Engineer: The target is the chaperone NapD from Gammaproteobacteria, possibly just one domain of it: MAAPTHISSLLVHVRPELLAAVKANLRQLEGLELHQESPQGKLVVVLETEHERHILARIEQINALPGVLNAALVYHELLEAEGDAE

The starting nanobody, numbered sequentially like the target, is: QVQLVESGGGLVQAGGSLRLSCAASRRISSFSTIAWFRQAPGKEREFVAKIIVALGLTTYGDSVKGRFTISRDKGKNTVYLQMDSLKPEDTAVYYCAARKHISRGVSEEDFDYWGQGTQVTVSS

In silico complex, binder last:
Amino acid sequence: MAAPTHISSLLVHVRPELLAAVKANLRQLEGLELHQESPQGKLVVVLETEHERHILARIEQINALPGVLNAALVYHELLEAEGDAE
Amino acid sequence: QVQLVESGGGLVQAGGSLRLSCAASRRISSFSTIAWFRQAPGKEREFVAKIIVALGLTTYGDSVKGRFTISRDKGKNTVYLQMDSLKPEDTAVYYCAARKHISRGVSEEDFDYWGQGTQVTVSS
């Protein structure tokens, strides 16, 4: 039975003058989509992880990026493991 | 096997509206992302819109922003594309596509499952 995929959204606040640099660094992270941004430095980030514990590890990675003020989990959901239609 | 079936295409005058539907043979909650693409004759498939199903988050191609809306109906296992203010340039075959993993992009090769397409024709 395959483990379920975790889909999460984060609100990430960044220093506005460093927005471009933060976006470039975020694109290097696997399983991450930058969904929305504002000029004021508020970003909505979507994560895909294989385990719940990886969500916290990703938040820690994001918080460590230069220019990131805060990253907080907003919502978390499981995708059901794909059942065969056979 | 996953099957995606589009419907709702047709002929409409410029300025008019259509609503496309994409029905899936599995629960749409088993996909991370469902998207619409379109292909006009002689052109490559173009990204139109996507929805991250679990979160309800949407993204649109620049040519359709403000005119098209992607949404889902949790009760009917269906994703919709509401197309308003249609222009002749919107004429194309519209495809529903799906994938299980969060996107690295919005290109044709980033999606795993495809429908057969539905024709939309916008006349002047």
């Amino acid at each position: 039975m395959a483990a379920p995929t975790h889909i999460s959204s984060l609100l990430v606040h960044v220093r506005p003058e460093l927005l471009a640099a933060v976006k470039a660094n975020l694109r290097q992270l696997e399983g991450l989509e930058l969904h929305q941004e504002s000029p004021q430095g508020k970003l909505v980030v979507v994560l895909e992880t294989e385990h719940e514990r990886h969500i916290l590890a990703r938040i820690e990675q994001i918080n460590a990026l230069p220019g990131v003020l805060n990253a907080a989990l907003v919502y978390h959901e499981l995708l059901e493991a794909e059942g065969d239609a056979e | 096997q996953v099957q995606l079936v589009e419907s709702g295409g047709g002929l409409v005058q410029a300025g008019g509206s259509l609503r496309l539907s994409c029905a899936a043979s599995r629960r749409i909650s088993s996909f991370s992302t469902i998207a619409w693409f379109r292909q006009a004759p002689g052109k490559e498939r173009e990204f139109v819109a996507k929805i991250i199903v679990a979160l309800g988050l949407t993204t649109y191609g620049d040519s359709v922003k403000g005119r098209f809306t992607i949404s889902r109906d949790k009760g009917k296992n269906t994703v919709y594309l509401q197309m308003d203010s249609l222009k002749p340039e919107d004429t194309a075959v519209y495809y529903c596509a799906a994938r299980k993993h969060i996107s690295r992009g919005v290109s044709e090769e980033d999606f795993d499952y495809w429908g057969q397409g539905t024709q939309v024709t916008v006349s002047s």

Analyst: All structures and binding effects here are computed predictions, not measurements.

Engineer: The first design changes the binder's alanine 54 to serine and leucine 57 to isoleucine. These CDR2 residues rest against the target's Glu77 and His35, respectively.

Analyst: It is expected to be a weaker binder than the start, with no reliable placement on the target. Added polarity at 54 or branching near the backbone at 57 may fit poorly.

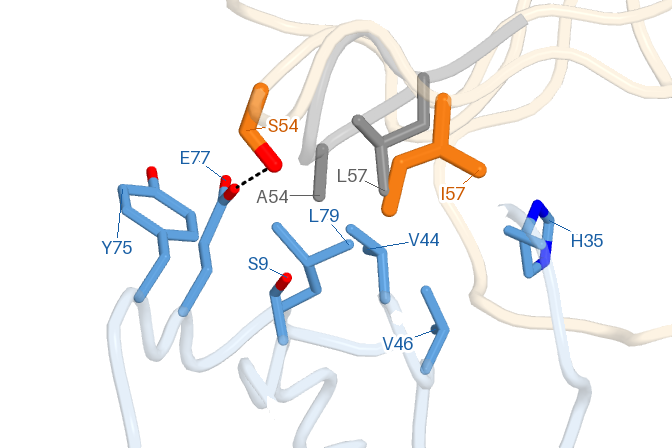
Leucine 57 to isoleucine and alanine 54 to serine near the target's His35 and Glu77, with old side chains gray, new ones orange and target residues blue. Dashes in these pictures mark polar contacts in a single prediction; some don't hold up in repeat predictions, and the text doesn't count them.

Engineer: What about arginine 26 to serine, lysine 50 to phenylalanine and leucine 55 to aspartate? Arg26 grazes the target's Glu82, Gly83 and Ala85, Lys50 forms a salt bridge with its Glu33, and Leu55 packs against its Ile7, Val46 and Tyr75.

Analyst: The combination is predicted to be harmful, and the binding position becomes uncertain. Losing the salt bridge or pushing a charge into a hydrophobic patch could each be responsible.

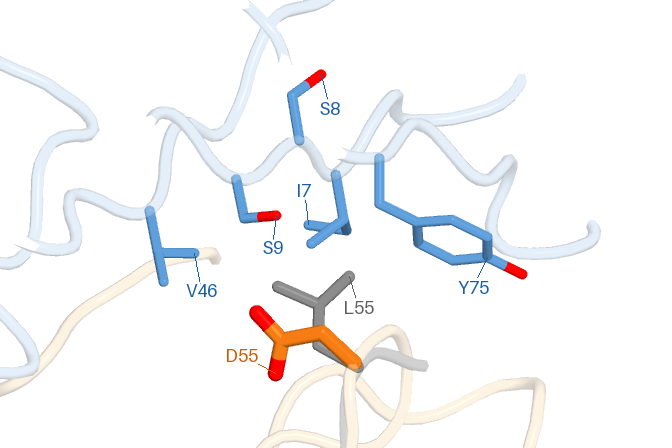
Leucine 55 to aspartate, overlaid on the earlier pose, beside the target's Ile7, Val46 and Tyr75.

Engineer: And serine 29 to asparagine with leucine 57 to glycine? Ser29, in CDR1, brushes the target's Leu79 and Glu80, while Leu57 lies on its His35.

Analyst: That is a predicted loss, without a trustworthy pose. Glycine leaves no side chain to cover the histidine, a plausible cause, though asparagine may contribute.

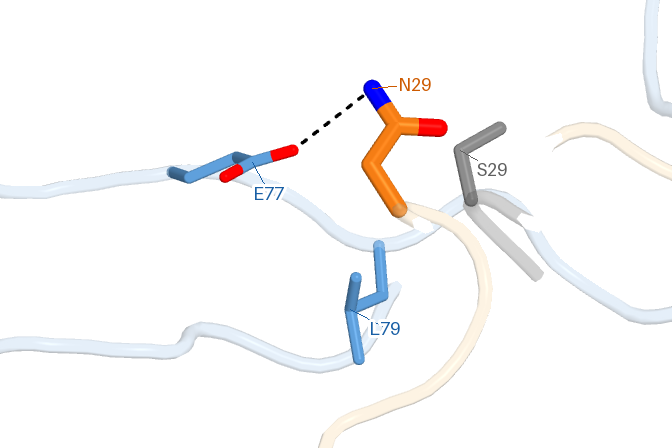
Serine 29 to asparagine near the target's Glu77 and Leu79.

Engineer: Take leucine 57 to tyrosine and lysine 100 to arginine. Leu57 contacts the target's His35, and Lys100, in CDR3, packs and pairs charges with its Glu82.

Analyst: This is expected to be a stronger binder and becomes the current lead. Tyr57 hydrogen-bonds to the target's Ser9 and covers Ser9, His35, Val44 and Val46. Arg100 keeps the salt bridge and adds a hydrogen bond to the target's Glu80 backbone, while the binder's Ala54 now meets the target's Ile7. A broad ring probably suits the strand surface, and arginine offers more hydrogen-bond donors, but their shares cannot be separated.

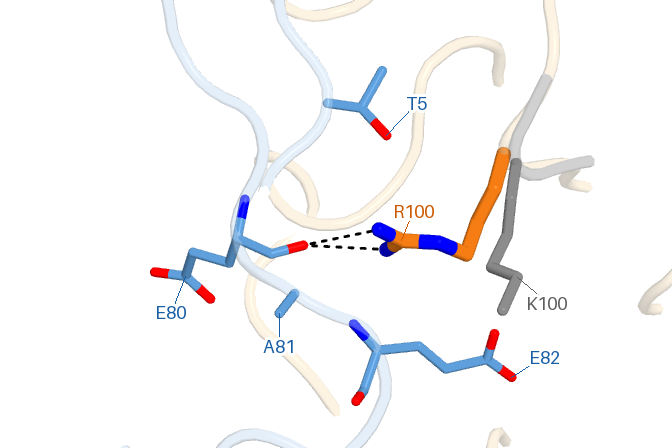
Lysine 100 to arginine beside the target's Glu80, Ala81 and Glu82.

Engineer: From there, what about leucine 55 to asparagine and tyrosine 57 to threonine? Leu55 touches the target's Ile7, Ser9, Val46 and Tyr75, and Tyr57 spans its Ser9, His35, Val44 and Val46.

Analyst: A large predicted loss, with no dependable pose. Small polar side chains presumably cannot cover that largely hydrophobic surface.

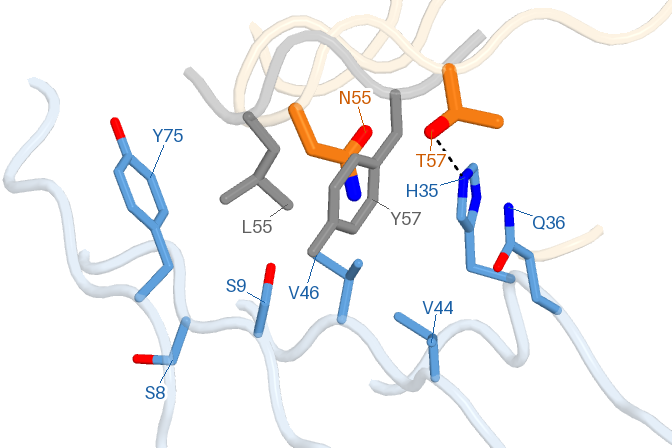
Tyrosine 57 to threonine and leucine 55 to asparagine near the target's Ser9, His35 and Val46.

Engineer: Consider serine 32 to alanine, lysine 50 to arginine and tyrosine 113 to lysine. Ser32 skims the target's Ile7 and Leu79, Lys50 pairs with its Glu33, and Tyr113 hydrogen-bonds to its Glu82.

Analyst: Together they are predicted to be harmless, but the current lead stays. Ala32 keeps the light contacts and Arg50 the salt bridge, suggesting either positive residue can serve there. Lys113 makes no lasting contact, and the binder's Arg100 loses its salt bridge with the target's Glu82.

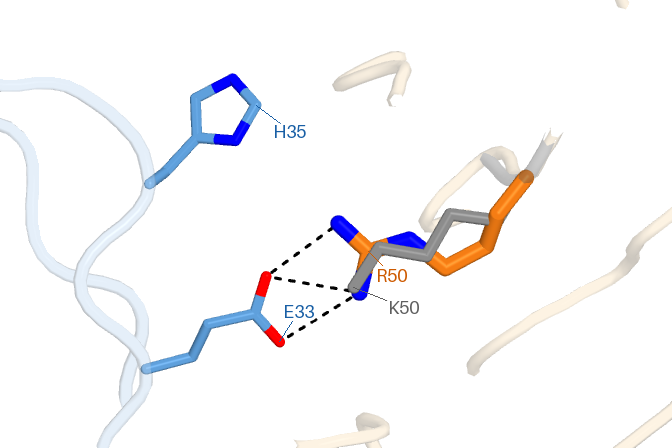
Lysine 50 to arginine beside the target's Glu33 and His35.

Engineer: How about arginine 100 to glutamate and isoleucine 102 to glycine? Arg100 holds the target's Glu80 and Glu82. Ile102 packs on its Ile7, Val46 and Glu48, with a backbone hydrogen bond to Glu48.

Analyst: The pair is predicted to be harmful, leaving the docking unresolved. Glutamate probably repels the acidic loop, and glycine gives up side-chain packing.

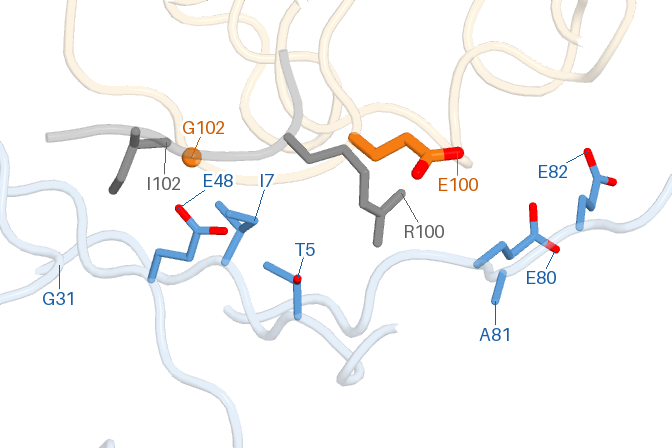
Isoleucine 102 to glycine and arginine 100 to glutamate near the target's Ile7, Glu48 and Glu82.

Engineer: Suppose we change serine 29 to leucine and alanine 54 to tyrosine. Ser29 lightly meets the target's Leu79 and Glu80, and Ala54 sits against its Ile7 and Glu77.

Analyst: I expect a weaker binder, as no convincing pose emerges. Both side chains grow, so crowding at either site is plausible.

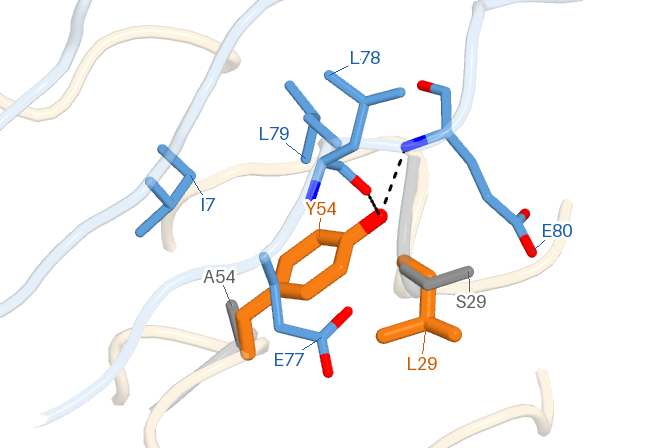
Alanine 54 to tyrosine and serine 29 to leucine near the target's Ile7, Glu77 and Leu79.

Engineer: And isoleucine 52 to arginine with leucine 55 to tyrosine? Both old residues touch the target's Val46, and Leu55 also reaches its Ile7, Ser9 and Tyr75.

Analyst: That is predicted to be very harmful, and the complex has no clear arrangement. Arginine may bury a charge against valine, and tyrosine may be too bulky for leucine's place.

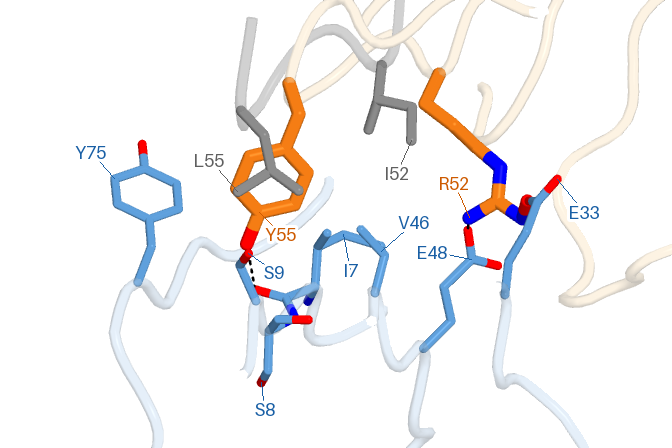
Leucine 55 to tyrosine and isoleucine 52 to arginine near the target's Ile7, Val46 and Tyr75.

Engineer: What does isoleucine 34 to methionine do alone? This CDR1 residue has no persistent target contact.

Analyst: It is predicted to be neutral and is not adopted. Met34 also stays off the target, which may explain that, although the binder's Arg27 now packs on the target's Glu80.

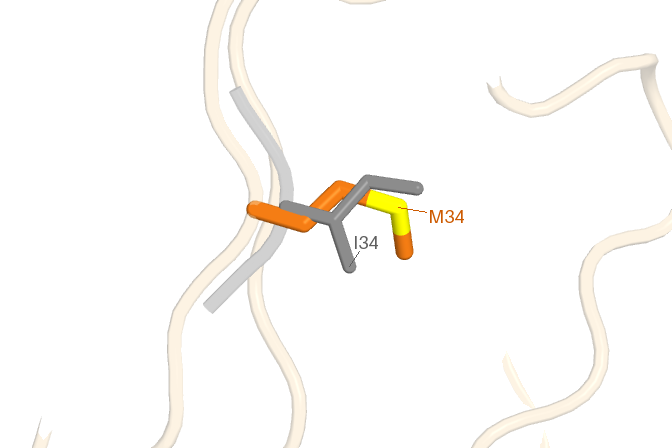
Isoleucine 34 to methionine, with no target residue near enough to draw.

Engineer: Next come alanine 54 to histidine and isoleucine 102 to methionine. Ala54 touches the target's Ile7 and Glu77, and Ile102 its Ile7, Val46 and Glu48.

Analyst: The result is a predicted loss. His54 moves to the target's Leu79. Met102 keeps the backbone bond to the target's Glu48 and spreads over Gly31, Leu32, Glu33, Val46, Leu47 and Glu48. However, both leave the target's Ile7, and the binder's Leu55 loses the target's Ser9. Wider contact may not compensate for a disturbed central fit.

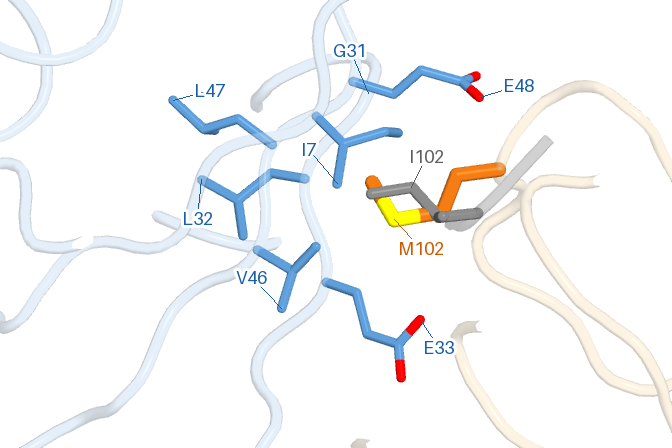
Isoleucine 102 to methionine among the target's Ile7, Leu32, Val46 and Glu48.

Engineer: What of isoleucine 52 to valine and tyrosine 57 to glutamine? Ile52 rests on the target's Val46, while Tyr57 bonds to its Ser9 and covers His35, Val44 and Val46.

Analyst: This is expected to be a much weaker binder, with no credible pose. Valine is shorter and glutamine lacks the ring, so both probably thin the packing around the target's Val46.

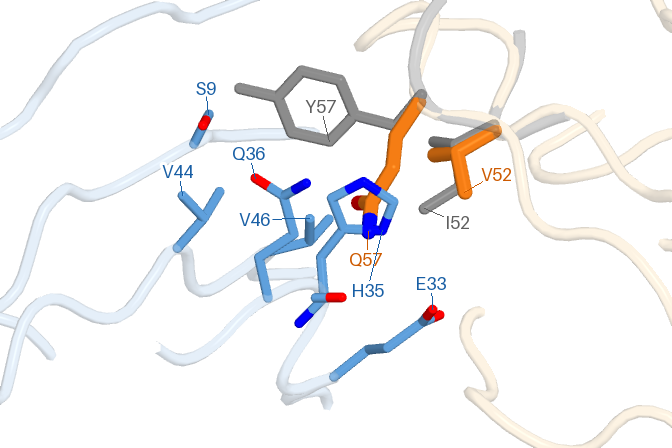
Tyrosine 57 to glutamine and isoleucine 52 to valine, overlaid on the earlier pose, near the target's Ser9, His35 and Val46.

Engineer: Now combine serine 32 to alanine with isoleucine 34 to methionine. Ser32 grazes the target's Ile7 and Leu79, and Ile34 has no steady partner.

Analyst: The pair is predicted to be helpful and gives us the new current lead. Their contacts are unchanged and do not explain it. Each appeared earlier in a neutral design, so a subtle joint effect on CDR1 shape is only a guess.

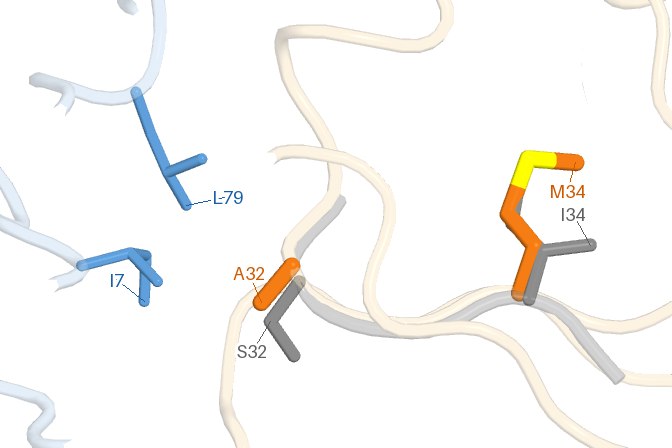
Serine 32 to alanine and isoleucine 34 to methionine, with the target's Ile7 and Leu79.

Engineer: Then arginine 27 to histidine, histidine 101 to asparagine and isoleucine 102 to arginine? Arg27 now has a salt bridge with the target's Glu80, and His101 brushes its Glu48. Ile102 packs on its Val46, Leu47 and Glu48, and bonds to Glu48 through the backbone.

Analyst: A predicted loss. His27 has a hydrogen bond in place of the salt bridge, Asn101 bonds to the target's Thr5, and Arg102 scarcely reaches its Glu48, which the binder's Ser103 takes over. The binder's Ser29 also loses its hydrogen bonds to the target's Glu80. The new polar contacts seem a poor trade for the lost packing and loop attachment.

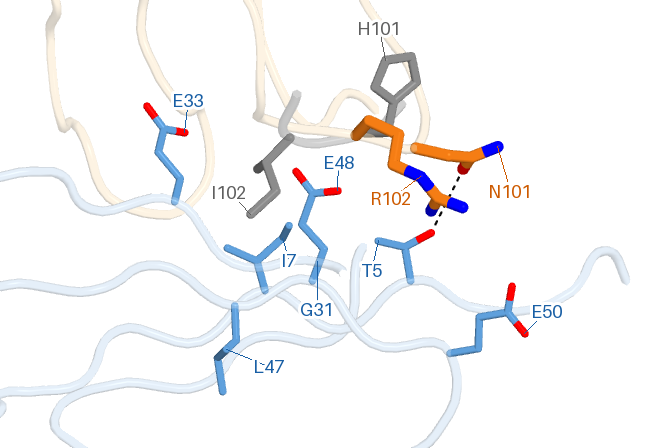
Isoleucine 102 to arginine and histidine 101 to asparagine near the target's Thr5, Ile7 and Glu48.

Engineer: How does threonine 59 to tyrosine fare? Thr59, in CDR2, only just reaches the target's Glu33 and His35.

Analyst: It is a predicted gain and enters the current lead. Tyr59 packs against both residues, probably because its ring spans a gap threonine cannot. The binder's Ile102 also trades the target's Leu47 for Gly31 and Leu32, and the binder's Arg104 bonds to the backbone of the target's Arg27.

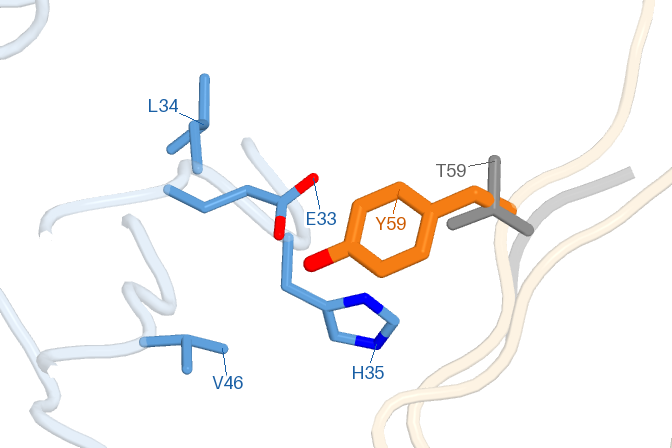
Threonine 59 to tyrosine beside the target's Glu33 and His35.

Engineer: And serine 103 to asparagine? Ser103 makes a glancing contact with the target's Glu33.

Analyst: That is predicted to be harmless, without displacing the current lead. Asn103 bonds to the target's Leu32 backbone and packs on Leu32 and Glu33, but the binder's Arg104 loses bonds to the backbone of the target's Arg27 and Leu29. The changes may cancel.

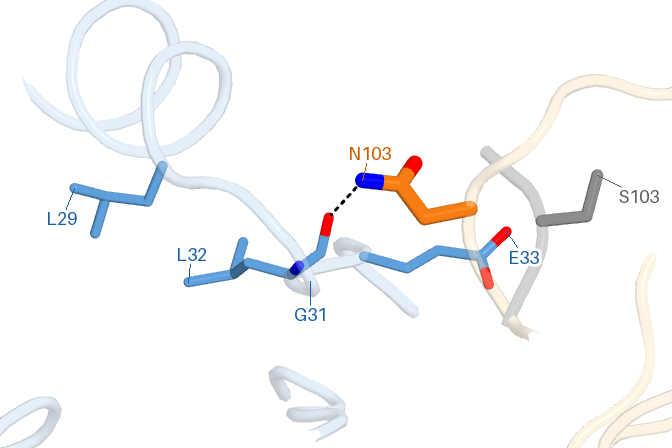
Serine 103 to asparagine near the target's Leu32 and Glu33.

Engineer: Take serine 29 to alanine, serine 103 to proline and arginine 104 to aspartate. Ser29 packs on the target's Glu80 and bonds to it through side chain and backbone. Ser103 skims its Glu33, and Arg104 bonds to the backbone of its Arg27, Leu29 and Leu32.

Analyst: This design is expected to be a stronger binder and takes over as the current lead. Ala29 keeps the packing and backbone bond, while Pro103 and Asp104 make no stable contact. The binder's Ile102 regains the target's Ile7 but stops packing on Gly31, Leu32 and Glu48. The contacts offer no clear explanation. Proline might steady CDR3, but no substitution is isolated.

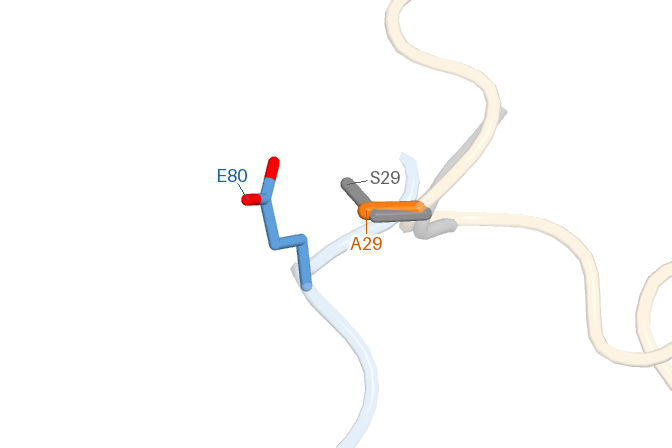
Serine 29 to alanine beside the target's Glu80.

Engineer: What about serine 30 to aspartate and arginine 100 to serine? Ser30 lies against the target's Glu80, and Arg100 bonds to that residue's backbone and packs on its Glu82.

Analyst: The predicted loss is large, and the binder's placement becomes doubtful. Adding a negative charge and removing a positive one beside this acidic loop likely works against the pairing.

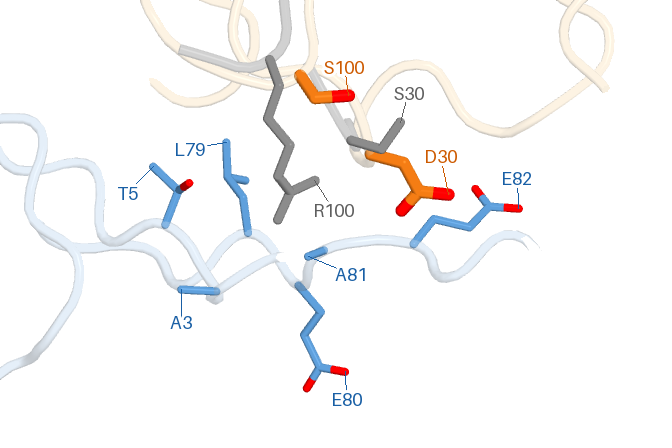
Arginine 100 to serine and serine 30 to aspartate near the target's Glu80 and Glu82.

Engineer: And alanine 29 to glycine with tyrosine 59 to proline? Ala29 has packing and a backbone bond with the target's Glu80, and Tyr59 covers its Glu33 and His35.

Analyst: They are predicted to be very harmful. Gly29 retains only the backbone bond, and Pro59 touches only the target's His35. Beyond the lost packing, glycine may loosen CDR1 and proline may distort the binder's strand.

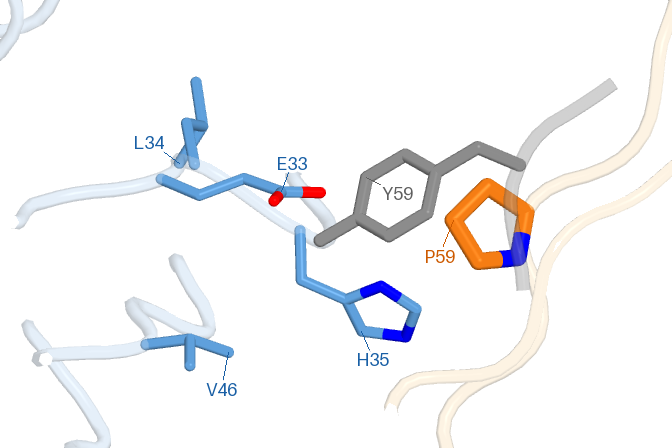
Tyrosine 59 to proline beside the target's Glu33 and His35.

Engineer: Which design is best overall?

Analyst: The one carrying Ala29, Ala32, Met34, Tyr57, Tyr59, Arg100, Pro103 and Asp104. It is expected to be a much stronger binder than the start, with moderate confidence in its predicted interface. Its sequence is: QVQLVESGGGLVQAGGSLRLSCAASRRIASFATMAWFRQAPGKEREFVAKIIVALGYTYYGDSVKGRFTISRDKGKNTVYLQMDSLKPEDTAVYYCAARRHIPDGVSEEDFDYWGQGTQVTVSS

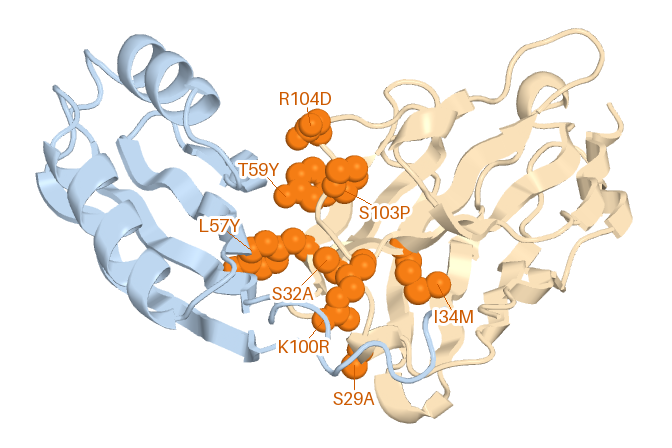
The whole final complex, with the target pale blue, the binder pale orange and side chains differing from the start as orange spheres.

Engineer: So what does this target want from a binder?

Analyst: The predictions favor hydrophobic cover over the target's strands: binder Leu55 against Ile7, Val46 and Tyr75, Tyr57 across Ser9, His35, Val44 and Val46, and Tyr59 on Glu33 and His35. The binder's Ile102 adds packing on the target's Ile7 and a backbone bond to its Glu48, which the binder's His101 also holds.

Around that center, they favor positive binder residues facing the target's glutamates: lysine or arginine 50 at Glu33, Arg27 and Arg100 at Glu80 and Glu82, and framework Lys74 at Glu77. Alanine appears to suit binder positions 29 and 54.

They disfavor bulk at binder positions 29 and 54, replacing Ile52, Leu55 or Ile102, shrinking the tyrosines, and negative charge facing the target's acidic loop. Most of these warnings come from combined substitutions, so the blame on any single position remains an inference.